The target is the preprotein translocase subunit SecA, or a portion of it. Its binding site is mostly helical, with aliphatic and aromatic side chains lying among charged ones and a few loop residues contributing.

Target sequence: MSLYKNWTDMVVKYVKEKGEDAFWDEYSKIEKGIYIEILSKHEEVVKTTIAELSKKHNGTEEFIMGFVDGINDSLNVQHDLETIEATTELTFDINLEKLYFNMLDAKAEYLFTLPQWDGIFSQDKRKEIEKEYKESKIVRNDNKVGRNDPCPCGSGKKYKKCCGK

The starting design is a 70-residue minibinder that meets this site with two helices and a loop: VKNERSEYFMKILMRALKYLMSQLKELMKSSGGPRKAIEEVRMEILELMEILIRMMERRRRRRRREERNQ

Here is the predicted structure of the unmutated complex.
């Protein structure tokens, strides 16, 4: 039985018994506390376990598994979430630009506005990532479809539907 | 602000839902599969979907209110 299964079970039970707002309030506090530490030490590759994080941040192992689930897509080397146990050594080799991007995509204002980002990215760099995020949403809509067709548009891509068909 | 929490929470729950559906498929492949385990996973999937549906309904009502007030 995996800790990921236990995290999933806990989410469903917690929301049923205490409500979505109570779940979110507890989860986001634990998550935020971990991110504050990680971003403060952003030059270090973090090696730890869920058991260690649980003890340090006063969260259950299931809540910490939720944090690992949330950051995994932003790691340079992703973990297999279904195989993680409380004592599994985890390496958080964070792609910080991707982490910031993913926090924007998740609309996690309480995370992407953390003052610890000031030691990582300038305001100009953060604006650049925000612009990239906004552009990625446009490309996923009509522009992405248009850009993938053979089109001689100014982007260096061929787009038959838009520019010369 | 509450819209941003809902979007992030929905991403978490959608990943959990995909995981549970994968587990259900694996259990159903088993010859003579554990009936109790299959039913437990099915029920958890339904409960999670109910939570997601309620969140999506609240998001739709909130968007309608914002459009009306703008």
């Amino acid at each position: 039985m995996s800790l990921y299964k236990n995290w999933t079970d806990m989410v469903v039970k917690y929301v049923k018994e205490k409500g979505e707002d109570a779940f979110w309030d507890e989860y986001s506090k634990i998550e935020k506390g971990i991110y504050i530490e990680i971003l403060s030490k952003h030059e270090e590759v973090v090696k730890t376990t869920i058991a260690e994080l649980s003890k340090k941040h006063n969260g259950t192992e299931e809540f910490i598994m939720g944090f690992v689930d949330g950051i995994n897509d932003s790691l340079n080397v992703q973990h297999d979430l279904e195989t993680i146990e409380a004592t599994t050594e985890l390496t958080f080799d964070i792609n910080l630009e991707k982490l910031y991007f993913n926090m924007l995509d998740a609309k996690a204002e309480y995370l992407f506005t953390l003052p610890q980002w000031d030691g990582i990215f300038s305001q100009d760099k953060r604006k650049e990532i925000e612009k990239e995020y906004k552009e990625s949403k446009i490309v996923r809509n009509d522009n992405k479809v248009g850009r993938n067709d053979p089109c001689p548009c100014g982007s260096g891509k061929k787009y038959k539907k838009c520019c010369g068909k | 602000v509450k819209n941003e929490r809902s979007e992030y929470f929905m991403k978490i729950l959608m990943r959990a839902l995909k995981y549970l559906m994968s587990q259900l498929k694996e259990l159903m492949k088993s010859s003579g599969g554990p009936r109790k385990a299959i039913e437990e996973v099915r029920m958890e999937i339904l409960e999670l979907m109910e939570i997601l549906i309620r969140m999506m309904e609240r998001r739709r009502r909130r968007r309608r209110r914002e459009e009306r007030n703008q």

Every structure and binding outcome here is computed, and none comes from measurement. Each round makes replacements in the template, the best binder so far.

## Round 1: Positions 12 and 19

It is the Ile12Pro/Tyr19Phe variant that is assessed here, and its predicted binding is weaker than the template's. In the template's first helix, Ile12 rests on target Trp7 and Tyr27, while Tyr19 hydrogen-bonds to target Ser2. Proline may distort the helix, and phenylalanine lacks the hydroxyl. The variant has no reliable placement, so neither explanation can be checked.

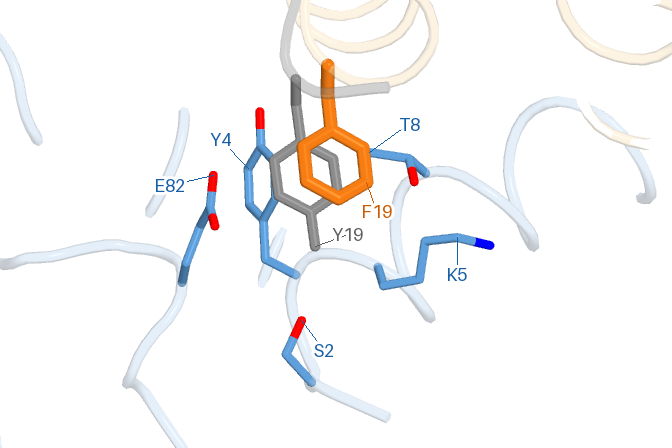
Tyr19Phe near target Ser2, Tyr4 and Lys5, with the old side chain gray, the new one orange and target residues blue. Throughout, dashed lines are the polar contacts of just the one model drawn; the text follows the consensus of the predictions, so the two can differ.

## Round 2: Positions 7 and 19

In the Glu7Leu/Tyr19Ile variant, the modelled interaction is weakened. Binder Glu7 lies against target Lys107, and the Tyr19 ring against target Tyr4, Lys5 and Glu82. The new arrangement is uncertain, but isoleucine plausibly lacks tyrosine's reach and flat face.

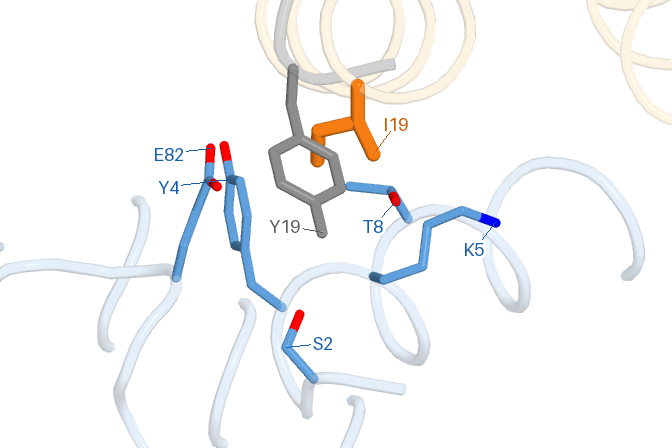
Tyr19Ile beside target Tyr4, Lys5 and Glu82.

## Round 3: Positions 7 and 19

Next to the template, Glu7Phe/Tyr19Lys is predicted to bind worse. No convincing complex emerges. Lysine would bring like charge near target Lys5, and phenylalanine removes an acid beside target Lys107. The shared loss of binder Tyr19 in these rounds suggests that it matters, though it never changes alone.

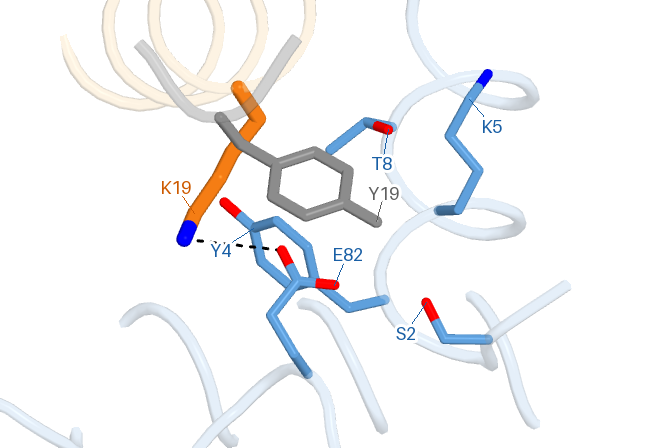
Tyr19Lys with target Tyr4, Lys5 and Glu82.

## Round 4: Positions 4 and 15

For Glu4Ser/Arg15Leu, computed binding is weaker than the template's. Glu4, in the binder's loop, touches target Lys107, and Arg15 forms salt bridges with target Asp69 and Asp73. Leucine cannot pair with these acids, a likely cost, although the variant's position is unresolved.

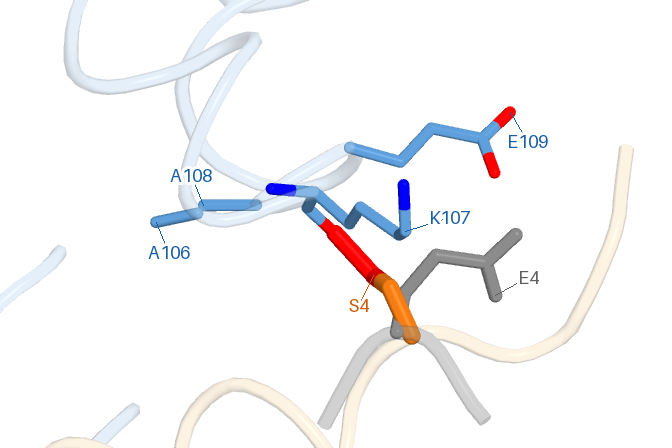
Glu4Ser near target Lys107 and Glu109.

## Round 5: Positions 2 and 4

With Lys2Phe/Glu4Ile, the predicted interaction is preserved. Binder Lys2 has no stable contact, and Phe2 only grazes target Asp21. Ile4 removes a like charge near target Glu109 and lies along target Lys107, Ala108 and Glu109. The added contact brings no evident gain, and the template stays.

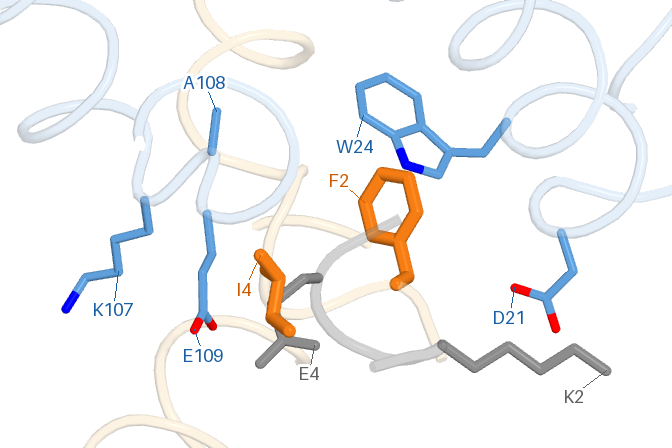
Glu4Ile and Lys2Phe with target Asp21, Lys107 and Glu109.

## Round 6: Positions 4 and 7

Glu4Arg/Glu7Gln is expected to bind about as well as the template. Binder Arg4 turns the like-charge encounter with target Glu109 into a salt bridge, and Gln7 retains contact with target Lys107. Exposed ion pairs often gain little over hydration, which may explain the tie. Neither replacement is kept.

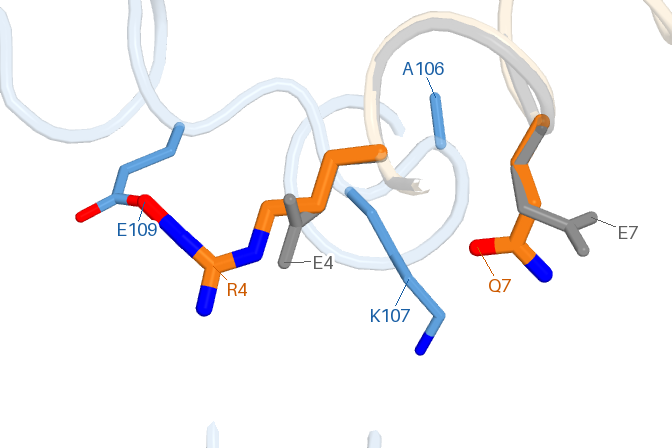
Glu4Arg and Glu7Gln beside target Lys107 and Glu109.

## Round 7: Positions 48 and 51

The predicted binding of Leu48Tyr/Ile51Leu is weaker than the template's. In the binder's second helix, Leu48 meets target Val12 and Ile51 meets target Val15. Extra bulk or altered branching could spoil this aliphatic fit, but there is no dependable structure to confirm it.

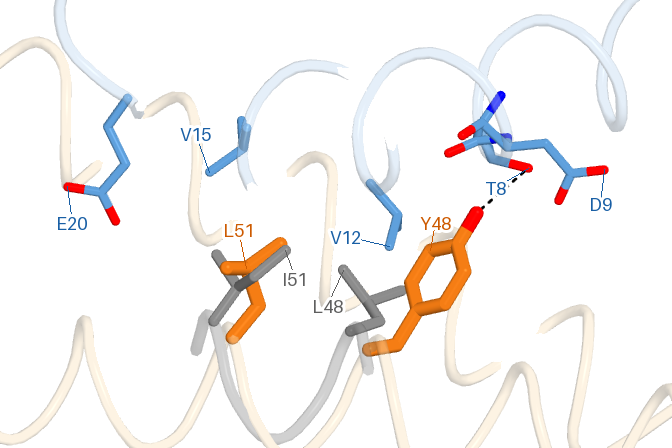
Leu48Tyr and Ile51Leu facing target Val12 and Val15.

## Round 8: Positions 11 and 20

In Lys11Glu/Leu20Glu, the computed interaction is weakened. Binder Lys11 pairs with target Asp105, and binder Leu20 leans on target Lys5 and Thr8. The variant finds no clear placement; its glutamates would presumably repel Asp105 and give up nonpolar contact.

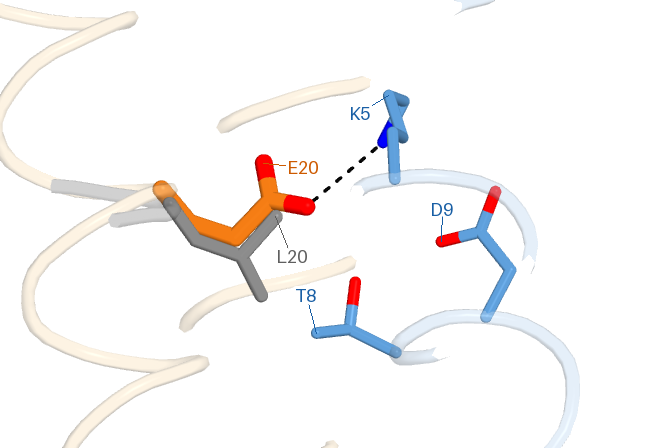
Leu20Glu near target Lys5, Thr8 and Asp9.

## Round 9: Positions 4 and 47

Against the template, Glu4Gln/Glu47Lys is predicted to bind worse, and its geometry is uncertain. Binder Glu47 forms a salt bridge with target Lys16, which lysine would turn into repulsion. Since position 4 seems to tolerate varied side chains, this reversal is the likelier cause.

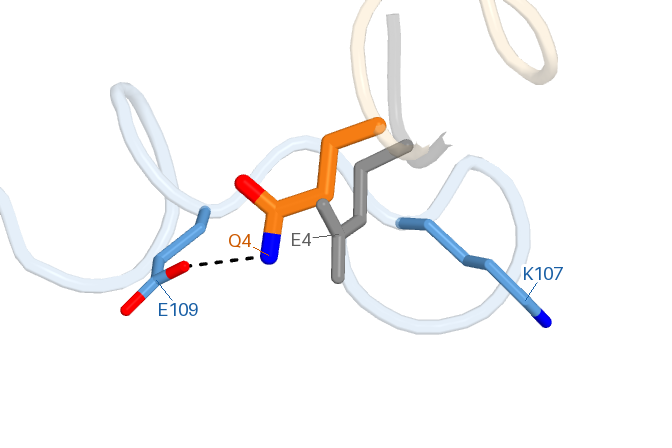
Glu4Gln with target Lys107 and Glu109.

## Round 10: Positions 16 and 51

For Ala16Arg/Ile51Arg, modelled binding falls below the template's. Binder Ala16 sits against target Thr8, and Ile51 against target Val15. No trustworthy complex results, perhaps because long, charged side chains are hard to accommodate at these close, uncharged contacts.

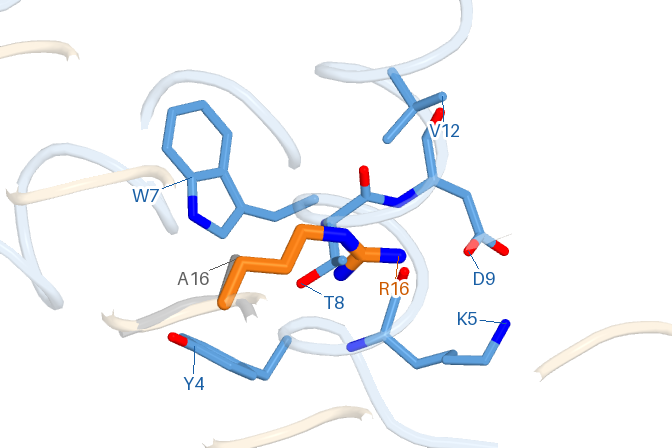
Ala16Arg near target Trp7, Thr8 and Val12, with the variant laid onto the template's pose.

## Round 11: Positions 7 and 9

In Glu7Asp/Phe9Tyr, the predicted interaction is weakened. Binder Phe9 lies among target Val11, Val15, Glu20 and Phe23, largely nonpolar surroundings that may leave a hydroxyl unsatisfied. The shorter Asp7 might also reach target Lys107 less easily. Without a settled structure, both remain conjecture.

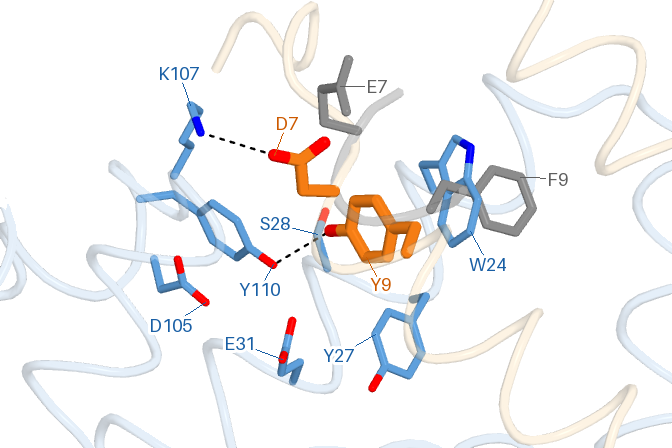
Phe9Tyr and Glu7Asp with target Trp24, Tyr27 and Lys107.

## Round 12: Positions 4 and 57

Next to the template, Glu4Tyr/Glu57Gly is predicted to bind better. Binder Tyr4 keeps the contact with target Lys107, sheds the like charge near target Glu109 and reaches target Tyr110. Binder position 57 has no lasting contact before or after. Aromatic packing is thus a plausible explanation, though not isolated. Both replacements enter the template.

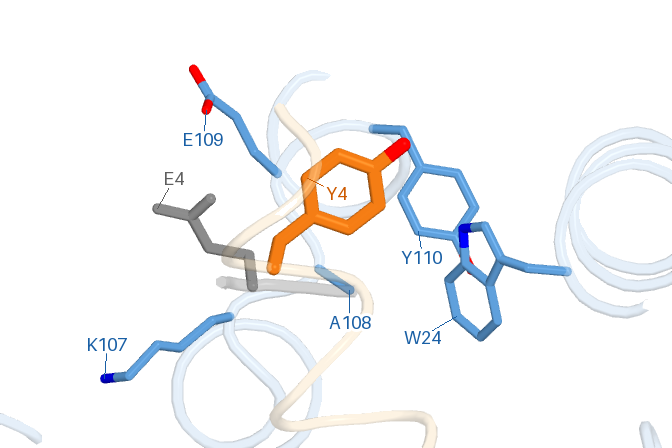
Glu4Tyr beside target Lys107, Glu109 and Tyr110.

## Round 13: Positions 5 and 47

The computed binding of Arg5Val/Glu47Leu is weaker than the new template's. Binder Arg5 rests on target Trp24 and pairs with target Asp25, while Glu47 pairs with target Lys16. The variant cannot be placed reliably, but losing these salt bridges is a reasonable explanation.

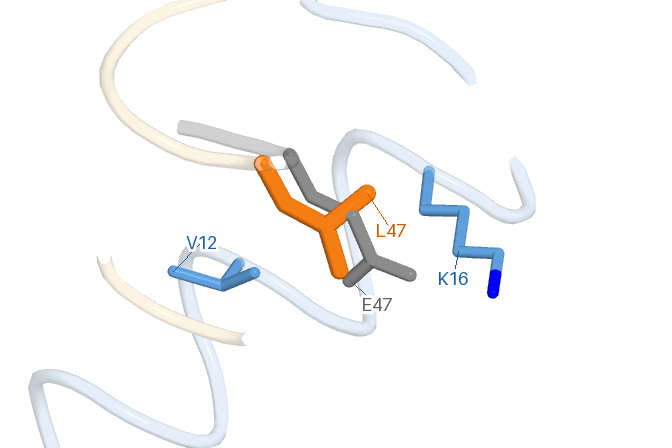
Glu47Leu near target Val12 and Lys16.

## Round 14: Positions 9 and 12

In Phe9Asn/Ile12Tyr, the predicted interaction is greatly weakened. Binder Phe9 now touches target Val15, Glu20, Phe23 and Trp24, and Ile12 still rests on target Trp7 and Tyr27. No credible arrangement is found. Asparagine probably covers this surface poorly, and tyrosine may crowd the target's rings.

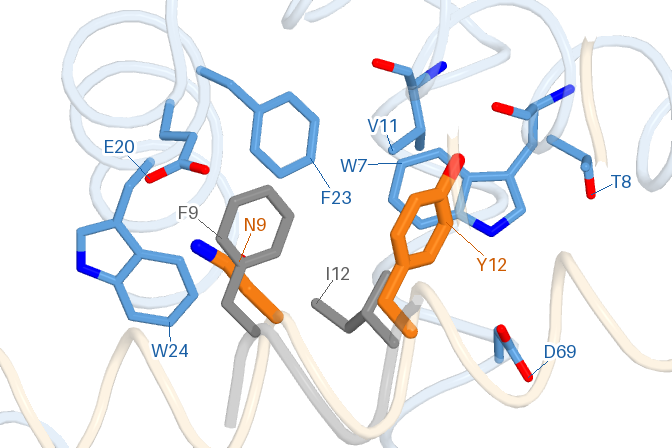
Ile12Tyr and Phe9Asn with target Trp7, Phe23 and Trp24, the variant laid onto the template's pose.

## Round 15: Positions 9 and 16

Compared with the template, Phe9Met/Ala16Val is predicted to bind far better. Binder Met9 retains target Glu20, Phe23 and Trp24 but leaves Val15. Where Ala16 by now only brushes target Thr8, Val16 sits against both Thr8 and Val11. Elsewhere, binder Tyr8 gains target Ala108, and binder Leu20 loses target Thr8.

Methionine is flexible and, unlike tyrosine or asparagine, has no strongly polar group; valine adds modest bulk without arginine's charge. Either or both may improve the fit, and both are carried forward.

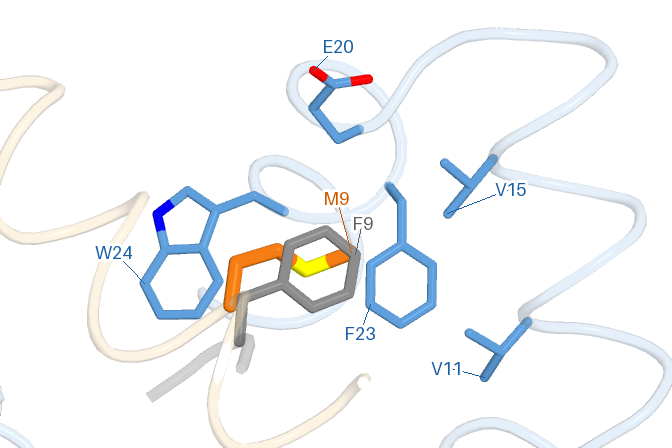
Phe9Met among target Val15, Glu20, Phe23 and Trp24.

## Round 16: Positions 13 and 55

For Leu13Phe/Met55Val, predicted binding is stronger than the template's. Binder Leu13 scarcely reaches target Val11, whereas Phe13 meets target Val11, Val15, Glu20 and Phe23, the surface Phe9 originally covered. Val55 keeps methionine's contact with target Glu20, and binder Arg58 gains a salt bridge to target Asp21. The ring plausibly fills available space, though its effect is not isolated. Both replacements are kept.

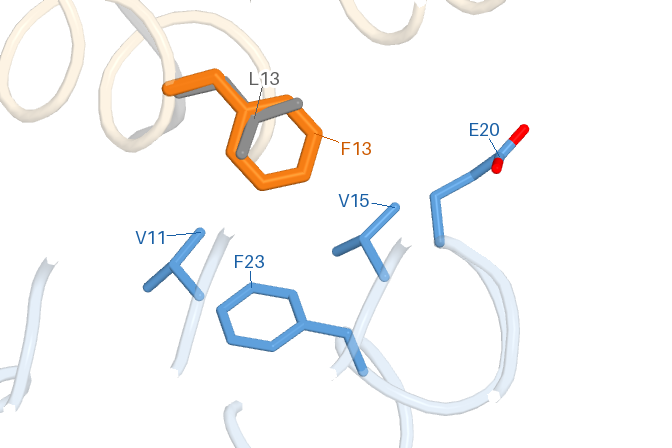
Leu13Phe against target Val11, Val15, Glu20 and Phe23.

## What the target favors

The best design carries Glu4Tyr, Phe9Met, Leu13Phe, Ala16Val, Met55Val and Glu57Gly. It has a confidently modelled interface and is predicted to bind far better than the starting design.

Final sequence: VKNYRSEYMMKIFMRVLKYLMSQLKELMKSSGGPRKAIEEVRMEILELMEILIRVMGRRRRRRRREERNQ

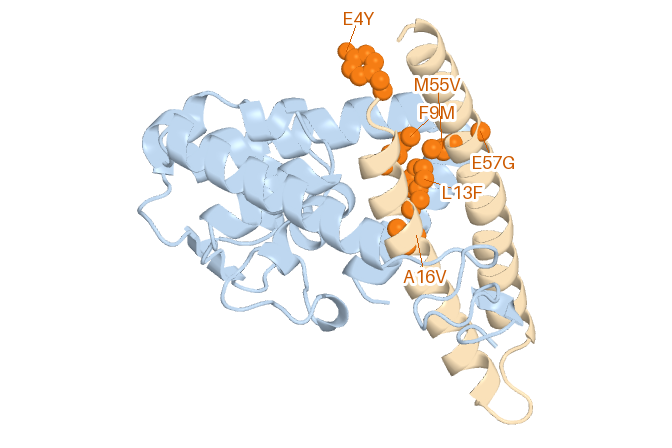
The final complex, with the target pale blue, the binder pale orange and side chains that differ from the start as orange spheres.

The predictions favor a well-fitted, largely nonpolar face on the binder's first helix: flexible Met9 at target Trp24, branched Ile12 at target Trp7 and Tyr27, aromatic Phe13 at target Val11, Val15 and Phe23, and compact Val16 at target Thr8 and Val11. Binder Tyr8 flanks this face, hydrogen-bonding to target Glu31, as does Tyr19, lying on target Tyr4 and Lys5. From the second helix, Ile51 covers target Val15.

Around this core, they favor complementary charge: binder Lys11 and Arg15 for target Asp105 and Asp69, binder Glu44 and Glu47 for target Lys5 and Lys16, and binder Arg54 and Arg58 for target Glu20. Binder position 4 appears permissive, and its tyrosine is not among the final contacts.

Since replacements always come in pairs, individual preferences remain inferences. The predictions argue against reversing or removing paired charges, replacing binder Tyr19, or putting a polar group at binder position 9, proline or tyrosine at 12, or arginine at 16 and 51.